Biochemist: The target is a bacterial tail terminator.

Target sequence: MTPRDVELELAAFLEAAGLELSTATNPPTLYPGPFPTSAPPRFVCIRHTGGEAGLYLGTGRGVLSADVQVAVRGPRASYTDTRELAVRCWTALHLAHVPGYVDVRCEGAGPTYMGPDGEGGPRFVFNLAARYSA

Starting minibinder: GKIKALEKGIKEVEKLMVLVEKNKDNEDSLAPYVKDKITDVMELLSKNGLDKYADQILDIVLDAREKGKSYSTLASEVHDFLIRAKKEVKANQ

Here is the predicted structure of the unmutated complex.
């Protein structure tokens, strides 16, 4: 039983969700994992932050639960647009049909505003639990 | 033992089928509960030496997700599987 790369897989799902996010542009606007200081003003990152002990089925396979945080950033003076992107990300992932996943469950009633970053850009976050076969 | 675990799993899925039927116009509201209950059944079976049956339930869940099956259909398929598993286990005693 080997943990899946939930950052990469959920990023791939979100990239396909029609939100104009891309891991392939230069610079990327979607990051599976930590973002660099060179990230553009508007981007999303997906971080595996923890998890729970898995259910081992005794067959070499199991069900693992990963805790994931999604962070959404926007440029200075873009609060409403950034909130909308964050809500769209939350909505795309909550109870999403992701291949190989039992469920993807976002926490709370939507993204949380975290105040501006050092450049004055708005920051939103939300957490989710992803259960998947491994 | 093994038969009792299967009987308990069957009862839990029968309760799930009733709940899903009562809420069939709003099944999505039950999504976390349905998945939690089926996962609990997989754990029950695995803890009772029925690992291969728990693994097959996982396949049923994943197939339902891939094919967009309703939670009512998923619960029915898990129920049918558990009935067959109980017959197999009885036959091998």
């Amino acid at each position: 039983m080997t943990p899946r790369d939930v950052e990469l897989e959920l990023a791939a799902f979100l990239e396909a969700a029609g939100l104009e996010l891309s891991t392939a542009t230069n610079p990327p606007t979607l990051y599976p994992g930590p973002f660099p200081t060179s990230a553009p003003p508007r981007f999303v990152c997906i971080r595996h932050t923890g998890g729970e002990a898995g259910l081992y089925l005794g067959t070499g396979r199991g069900v693992l639960s990963a805790d994931v945080q999604v962070a959404v950033r926007g440029p200075r003076a873009s609060y409403t647009d950034t909130r909308e992107l964050a809500v769209r990300c939350w909505t795309a992932l909550h109870l999403a049909h992701v291949p190989g996943y039992v469920d993807v469950r976002c926490e709370g009633a939507g993204p949380t505003y975290m105040g501006p970053d050092g450049e004055g850009g708005p920051r939103f976050v939300f957490n989710l639990a992803a259960r998947y076969s491994a | 033992g093994k038969i009792k675990a299967l009987e308990k799993g069957i009862k839990e899925v029968e309760k799930l089928m009733v709940l899903v039927e009562k809420n069939k116009d709003n099944e999505d509201s039950l999504a976390p509960y349905v998945k939690d209950k089926i996962t609990d059944v997989m754990e029950l079976l695995s803890k009772n030496g029925l690992d291969k049956y728990a693994d097959q339930i996982l396949d049923i869940v994943l197939d339902a997700r891939e094919k967009g099956k309703s939670y009512s259909t998923l619960a029915s398929e898990v129920h049918d599987f558990l009935i067959r598993a109980k017959k197999e286990v009885k036959a091998n005693q």

Structural biologist: All structures and binding changes here come from a prediction model's assessment of each variant, not from measurement.

Biochemist: The first edit is L58K. The binder's Leu58, in helix 3, rests against the target's Arg61, Val63 and Ser133. What happens?

Structural biologist: Computed binding falls sharply, and the binder can no longer be placed reliably. Lysine probably brings a charge into a spot that suits a hydrophobic side chain. The starting design remains the running best.

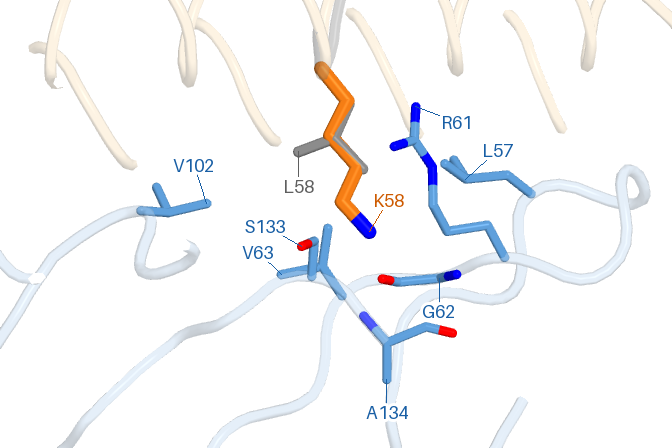
L58K laid onto the earlier design's pose, with the old side chain gray, the new one orange and target residues, including Arg61, Val63 and Ser133, blue. Throughout, dashed lines are the polar contacts of just the one model drawn; the text goes by what most predictions agree on, which may be fewer bonds.

Biochemist: What about P32F, in helix 2? The proline touches the target's Arg105.

Structural biologist: This design outperforms the start in silico. Phenylalanine keeps that contact and adds the target's His94, Leu95, Asp103 and Val104, so the ring likely covers surface that proline cannot reach. P32F is carried forward.

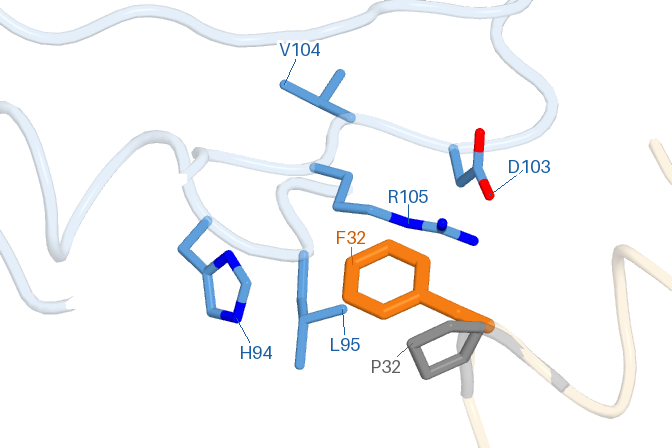
P32F beside target residues His94, Leu95, Asp103 and Arg105.

Biochemist: And L58W, replacing the leucine that meets the target's Arg61, Val63 and Ser133?

Structural biologist: It is predicted to be severely damaging. No dependable bound arrangement emerges, perhaps because tryptophan is too bulky for the space leucine fills.

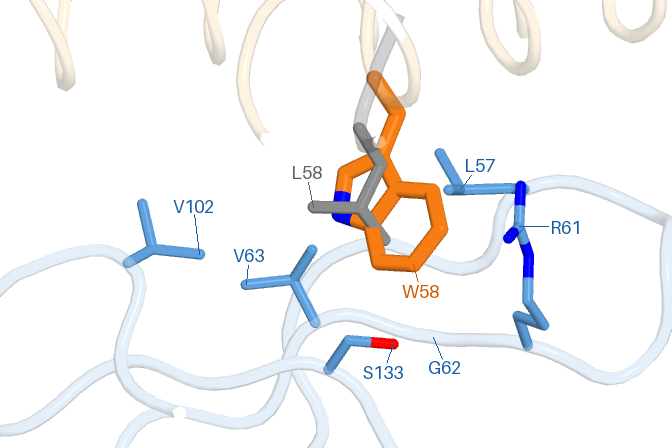
L58W with target residues Arg61, Val63 and Ser133.

Biochemist: Asp51, in helix 3, lies against the target's Leu57 and Gly58. How does D51N fare?

Structural biologist: Computed binding holds steady. Asparagine touches Leu57 and hydrogen-bonds to its backbone, so the negative charge seems dispensable. The edit is not kept.

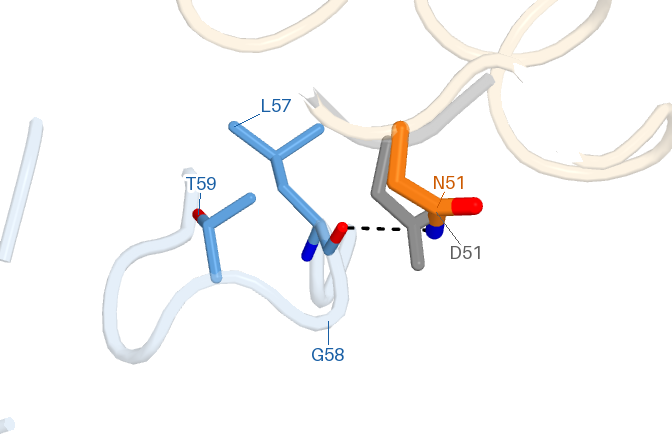
D51N near target residues Leu57, Gly58 and Thr59.

Biochemist: Thr39, in helix 2, only grazes the target's Leu55 and Arg131. What does T39L do?

Structural biologist: It is predicted to boost binding greatly. Leucine settles against the target's Val63 and Arg131, probably filling a gap with nonpolar surface. Nearby, the binder's Asp36 loses a salt bridge to the target's Arg105, but also escapes the like charge of the target's Asp103. The running best becomes P32F/T39L.

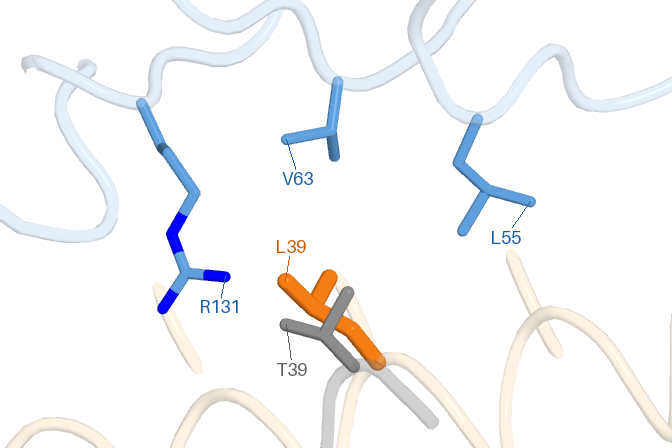
T39L among target residues Leu55, Val63 and Arg131.

Biochemist: F32P restores proline where the ring now touches the target's His94, Leu95, Asp103 and Arg105. What follows?

Structural biologist: Computed binding goes down. Proline reaches only Arg105, which suggests that the ring's wider coverage still matters alongside the binder's Leu39. Phe32 stays.

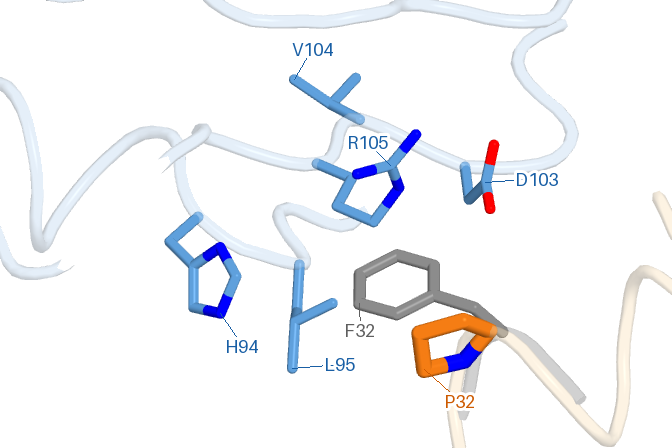
F32P with target residues His94, Leu95, Asp103 and Arg105.

Biochemist: Asp59, in helix 3, forms a salt bridge with the target's Arg61. How about D59Y?

Structural biologist: That design underperforms the running best in silico. Tyrosine hardly reaches Arg61, the binder's Leu58 loses the target's Arg61 and Ser133, and the binder's Val61 loses the target's Val102. Trading a small polar partner for a ring may loosen the surrounding fit.

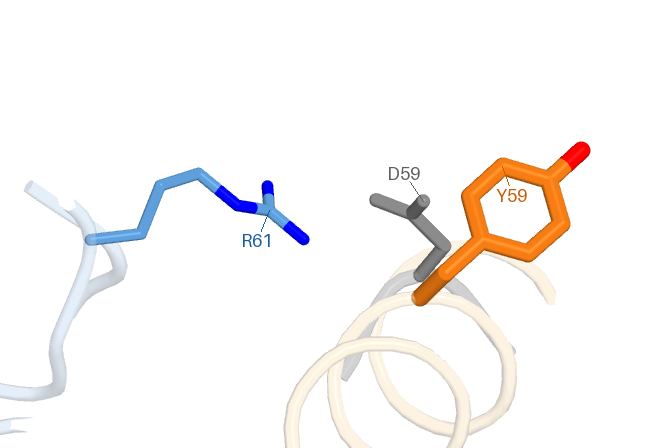
D59Y next to the target's Arg61.

Biochemist: Ala54, on the same helix, just brushes the target's Leu57. What is the prediction for A54R?

Structural biologist: Computed binding drops steeply. The model finds no convincing placement, so there are no contacts to explain it. There may simply be too little room for a long, charged side chain.

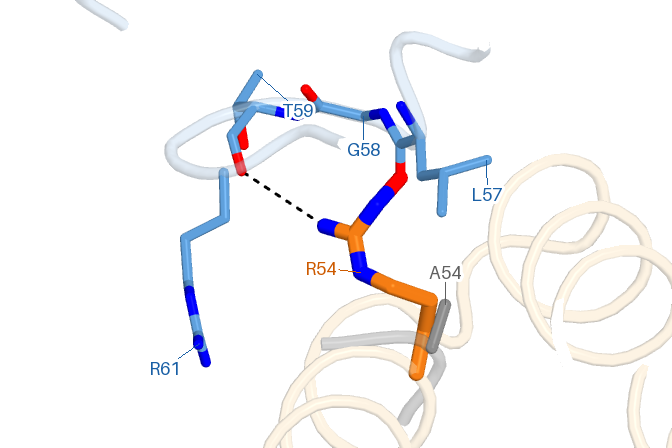
A54R near target residues Leu57, Gly58, Thr59 and Arg61.

Biochemist: The binder's Asp55 touches the target's Leu57, hydrogen-bonds to Thr59, and holds Arg61 through a salt bridge and a backbone hydrogen bond. What comes of D55W?

Structural biologist: It is predicted to diminish binding. Tryptophan lies against those same residues and bonds to the Leu57 backbone, but the aspartate's polar links disappear. Contacts also shift around the binder's Leu39, Ser46, Asp51 and Leu58. The new packing apparently fails to make up for the losses.

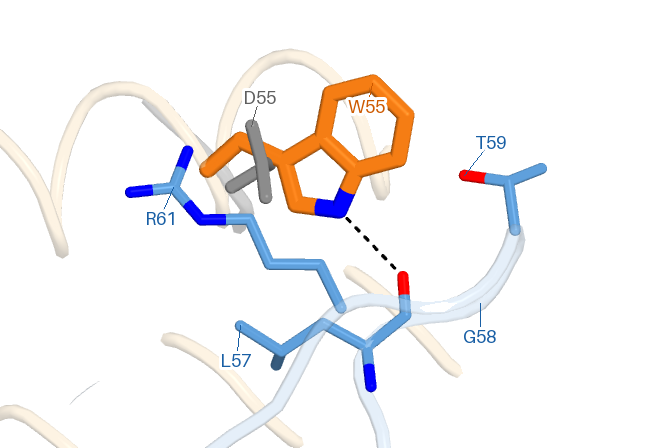
D55W beside target residues Leu57, Thr59 and Arg61.

Biochemist: And F32W, where phenylalanine covers the target's His94, Leu95, Asp103 and Arg105?

Structural biologist: The edit is predicted to be tolerated, with no real gain. Tryptophan keeps Asp103 and Arg105 but exchanges His94 and Leu95 for the target's Ala129 and Arg131, with a backbone hydrogen bond to the latter. The trade looks roughly even, and Phe32 is retained.

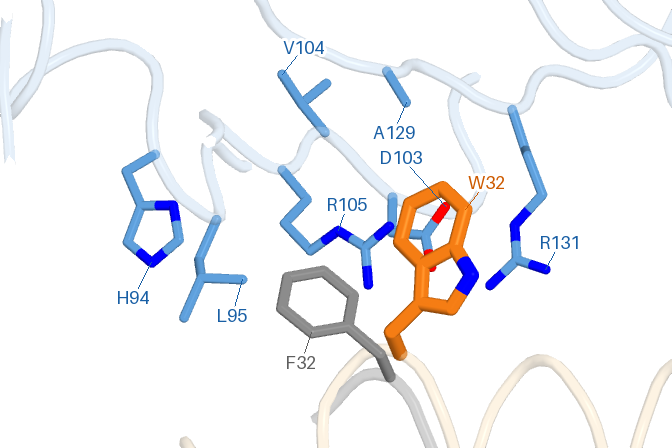
F32W with target residues His94, Leu95, Arg105, Ala129 and Arg131.

Biochemist: In the running best, Ser46 of helix 2 skims the target's Tyr56, Leu57 and Gly58. What does S46L give?

Structural biologist: Computed binding declines. Leucine makes contact with the target's Leu55 and Leu57, but the binder's Asp51 and Leu58 lose the target's Gly58 and Ser133, respectively. The larger side chain may nudge its neighbors out of position.

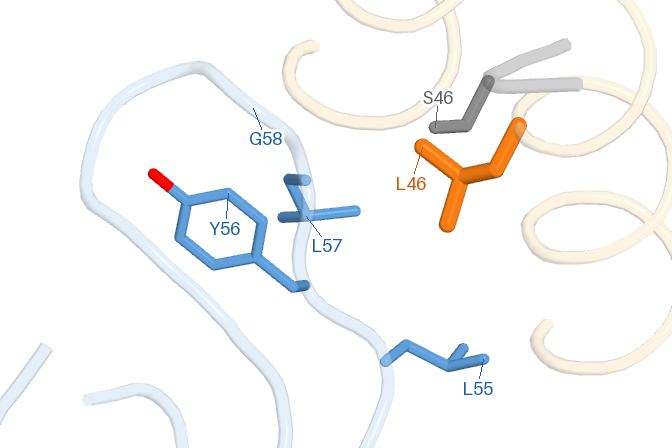
S46L along target residues Leu55, Tyr56, Leu57 and Gly58.

Biochemist: Arg65, in helix 3, hydrogen-bonds to the target's backbone at Leu95 and Ala96, and both touches and bonds to His97. What about R65N?

Structural biologist: It is predicted to be highly advantageous. Asparagine keeps hydrogen bonds to His97 and now bonds to the target's backbone at Val98 and Tyr101. The binder's Lys35 also gains contact with the target's Asp103, and the binder's Leu62 with Tyr101. The short amide, both a donor and an acceptor, probably lets this loop sit closer. The running best is now P32F/T39L/R65N.

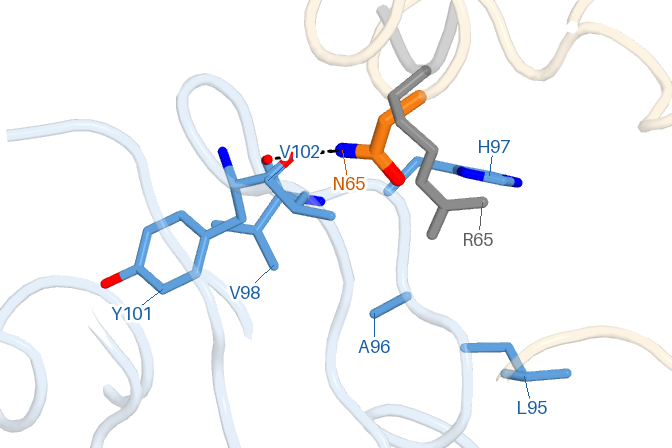
R65N among target residues Leu95, Ala96, His97, Val98 and Tyr101.

Biochemist: The binder's Val61, in helix 3, leans on the target's Val102. How does V61R compare?

Structural biologist: It underperforms badly in silico. Arginine still touches Val102 but sits near the target's Arg131, so charge repulsion is a likely cause. The binder's Lys35 also loses its hold on Val102, and the binder's Leu62 parts from the target's Tyr101.

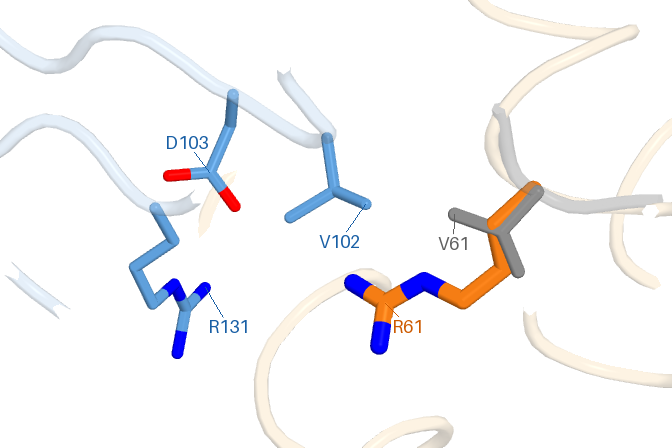
V61R with target residues Val102, Asp103 and Arg131.

Biochemist: D59N changes the aspartate that is salt-bridged to the target's Arg61. What is the result?

Structural biologist: Computed binding is essentially unchanged. Asparagine hydrogen-bonds to Arg61, though the binder's Leu58 loses the target's Ser133. Together with D59Y, this suggests that a compact polar partner matters more than the charge. Asp59 stays.

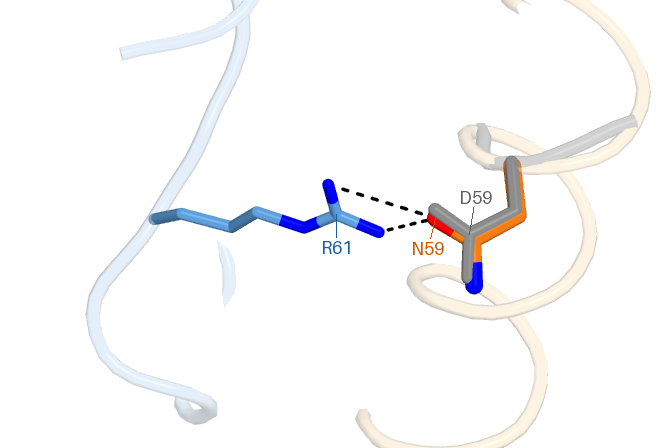
D59N beside the target's Arg61.

Biochemist: Asp36, in helix 2, makes a salt bridge with the target's Arg131. What happens with D36L?

Structural biologist: The edit is predicted to be damaging. Leucine makes only glancing contact with Arg131, and the missing charge pair is the likely cost.

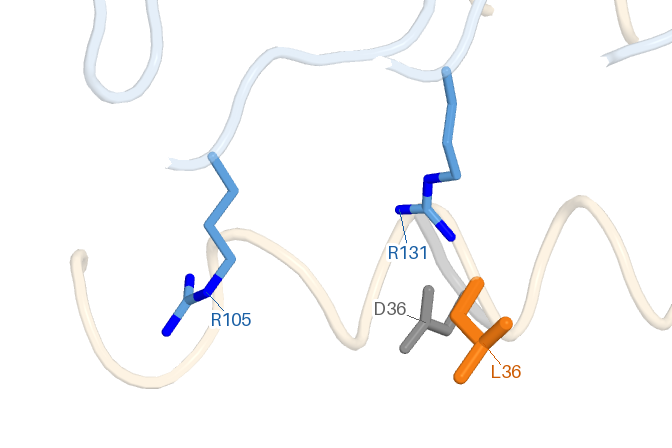
D36L near target residues Arg105 and Arg131.

Biochemist: And D36F, at that same partner of the target's Arg131?

Structural biologist: Computed binding goes down here too. The ring scarcely meets Arg131, so neither hydrophobic replacement seems to compensate for the salt bridge. Asp36 is kept.

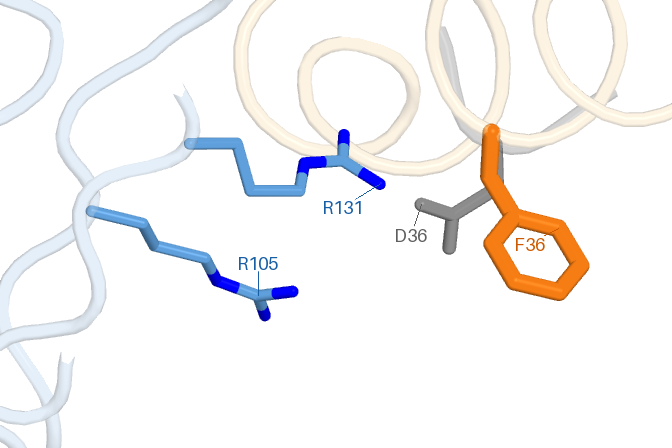
D36F near target residues Arg105 and Arg131.

Biochemist: Lys52, in helix 3, has only faint contact with the target's Thr59. What does K52R do?

Structural biologist: This design ties with the running best in silico. Arginine stays just as marginal, and an added contact between the binder's Asn65 and the target's His97 makes no evident difference.

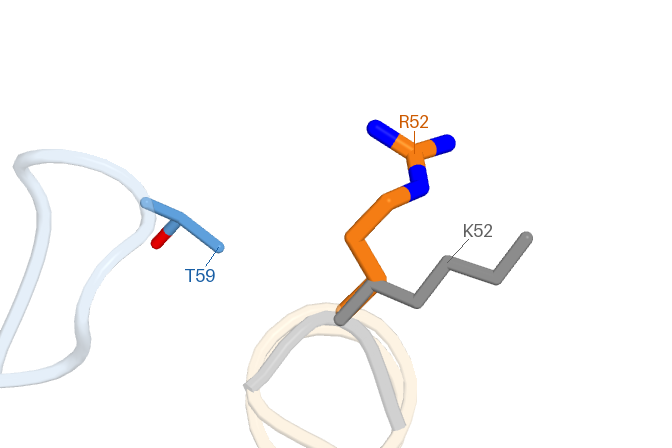
K52R next to the target's Thr59.

Biochemist: What about K52Y, in place of that lysine at the edge of the target's Thr59?

Structural biologist: It is predicted to be tolerated, without benefit. Tyrosine also only brushes Thr59, so this position probably contributes little. Neither edit at Lys52 is carried forward.

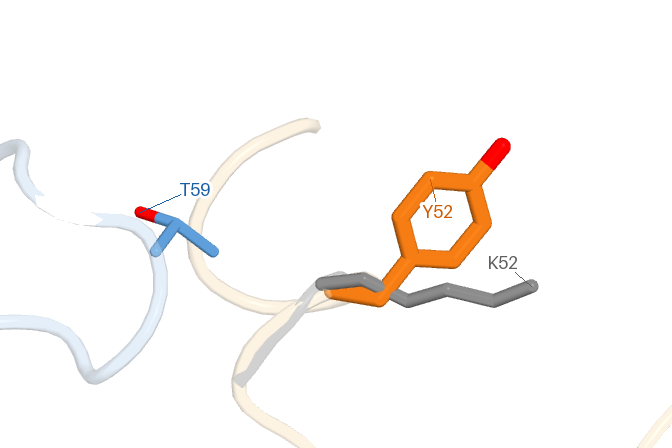
K52Y next to the target's Thr59.

Biochemist: Leu58 still sits against the target's Arg61, Val63 and Ser133. How does L58Y fare?

Structural biologist: It is predicted to diminish binding severely. Tyrosine keeps those contacts and adds the target's Gly62, bonding to its backbone. However, the binder's Asp55 loses the target's Leu57, and the binder's Leu62 loses the target's Gly100 and Tyr101. The ring may wedge the surfaces apart, consistent with the tryptophan result.

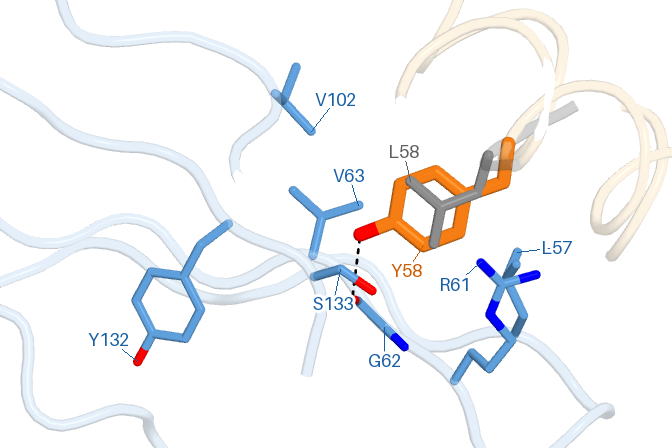
L58Y among target residues Arg61, Gly62, Val63 and Ser133.

Biochemist: Which design is best overall?

Structural biologist: P32F/T39L/R65N, which far outperforms the start in silico and has a confidently predicted interface.

Final sequence: GKIKALEKGIKEVEKLMVLVEKNKDNEDSLAFYVKDKILDVMELLSKNGLDKYADQILDIVLDANEKGKSYSTLASEVHDFLIRAKKEVKANQ

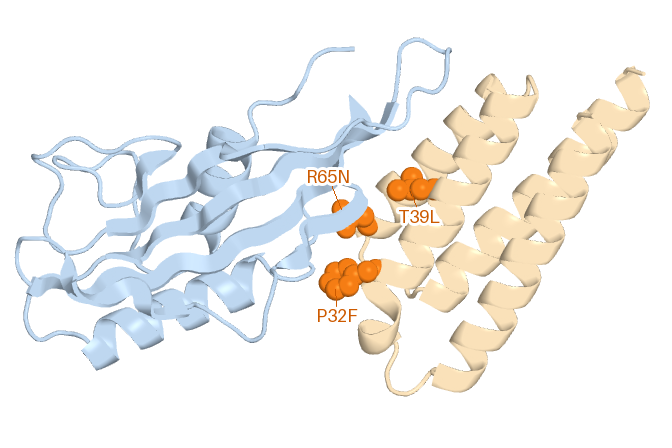
The whole final complex, with the target pale blue, the binder pale orange and the side chains changed by P32F/T39L/R65N as orange spheres.

Biochemist: What does this target want from a binder?

Structural biologist: On helix 2, the predictions favor an aromatic ring at position 32, either phenylalanine or tryptophan, near the target's Arg105. They favor leucine at 39, although its contacts with the target's Val63 and Arg131 are not prominent in the final model. At 36, aspartate paired with Arg131 does better than a hydrophobic residue.

On helix 3, they favor leucine at 58 against the target's Arg61, Val63 and Ser133, and valine at 61 against the target's Val102. Short polar side chains suit the loops: aspartate at 55 and aspartate or asparagine at 59 for the target's Arg61, and asparagine at 65 for its His97, Val98 and Tyr101. Binder positions 51 and 52 accept the edits tried.

The predictions argue against positive charge at binder positions 54, 58 and 61, large rings at 55, 58 and 59, and leucine at 46. They favor added bulk only where it appears to fill open space while leaving the neighboring packing intact.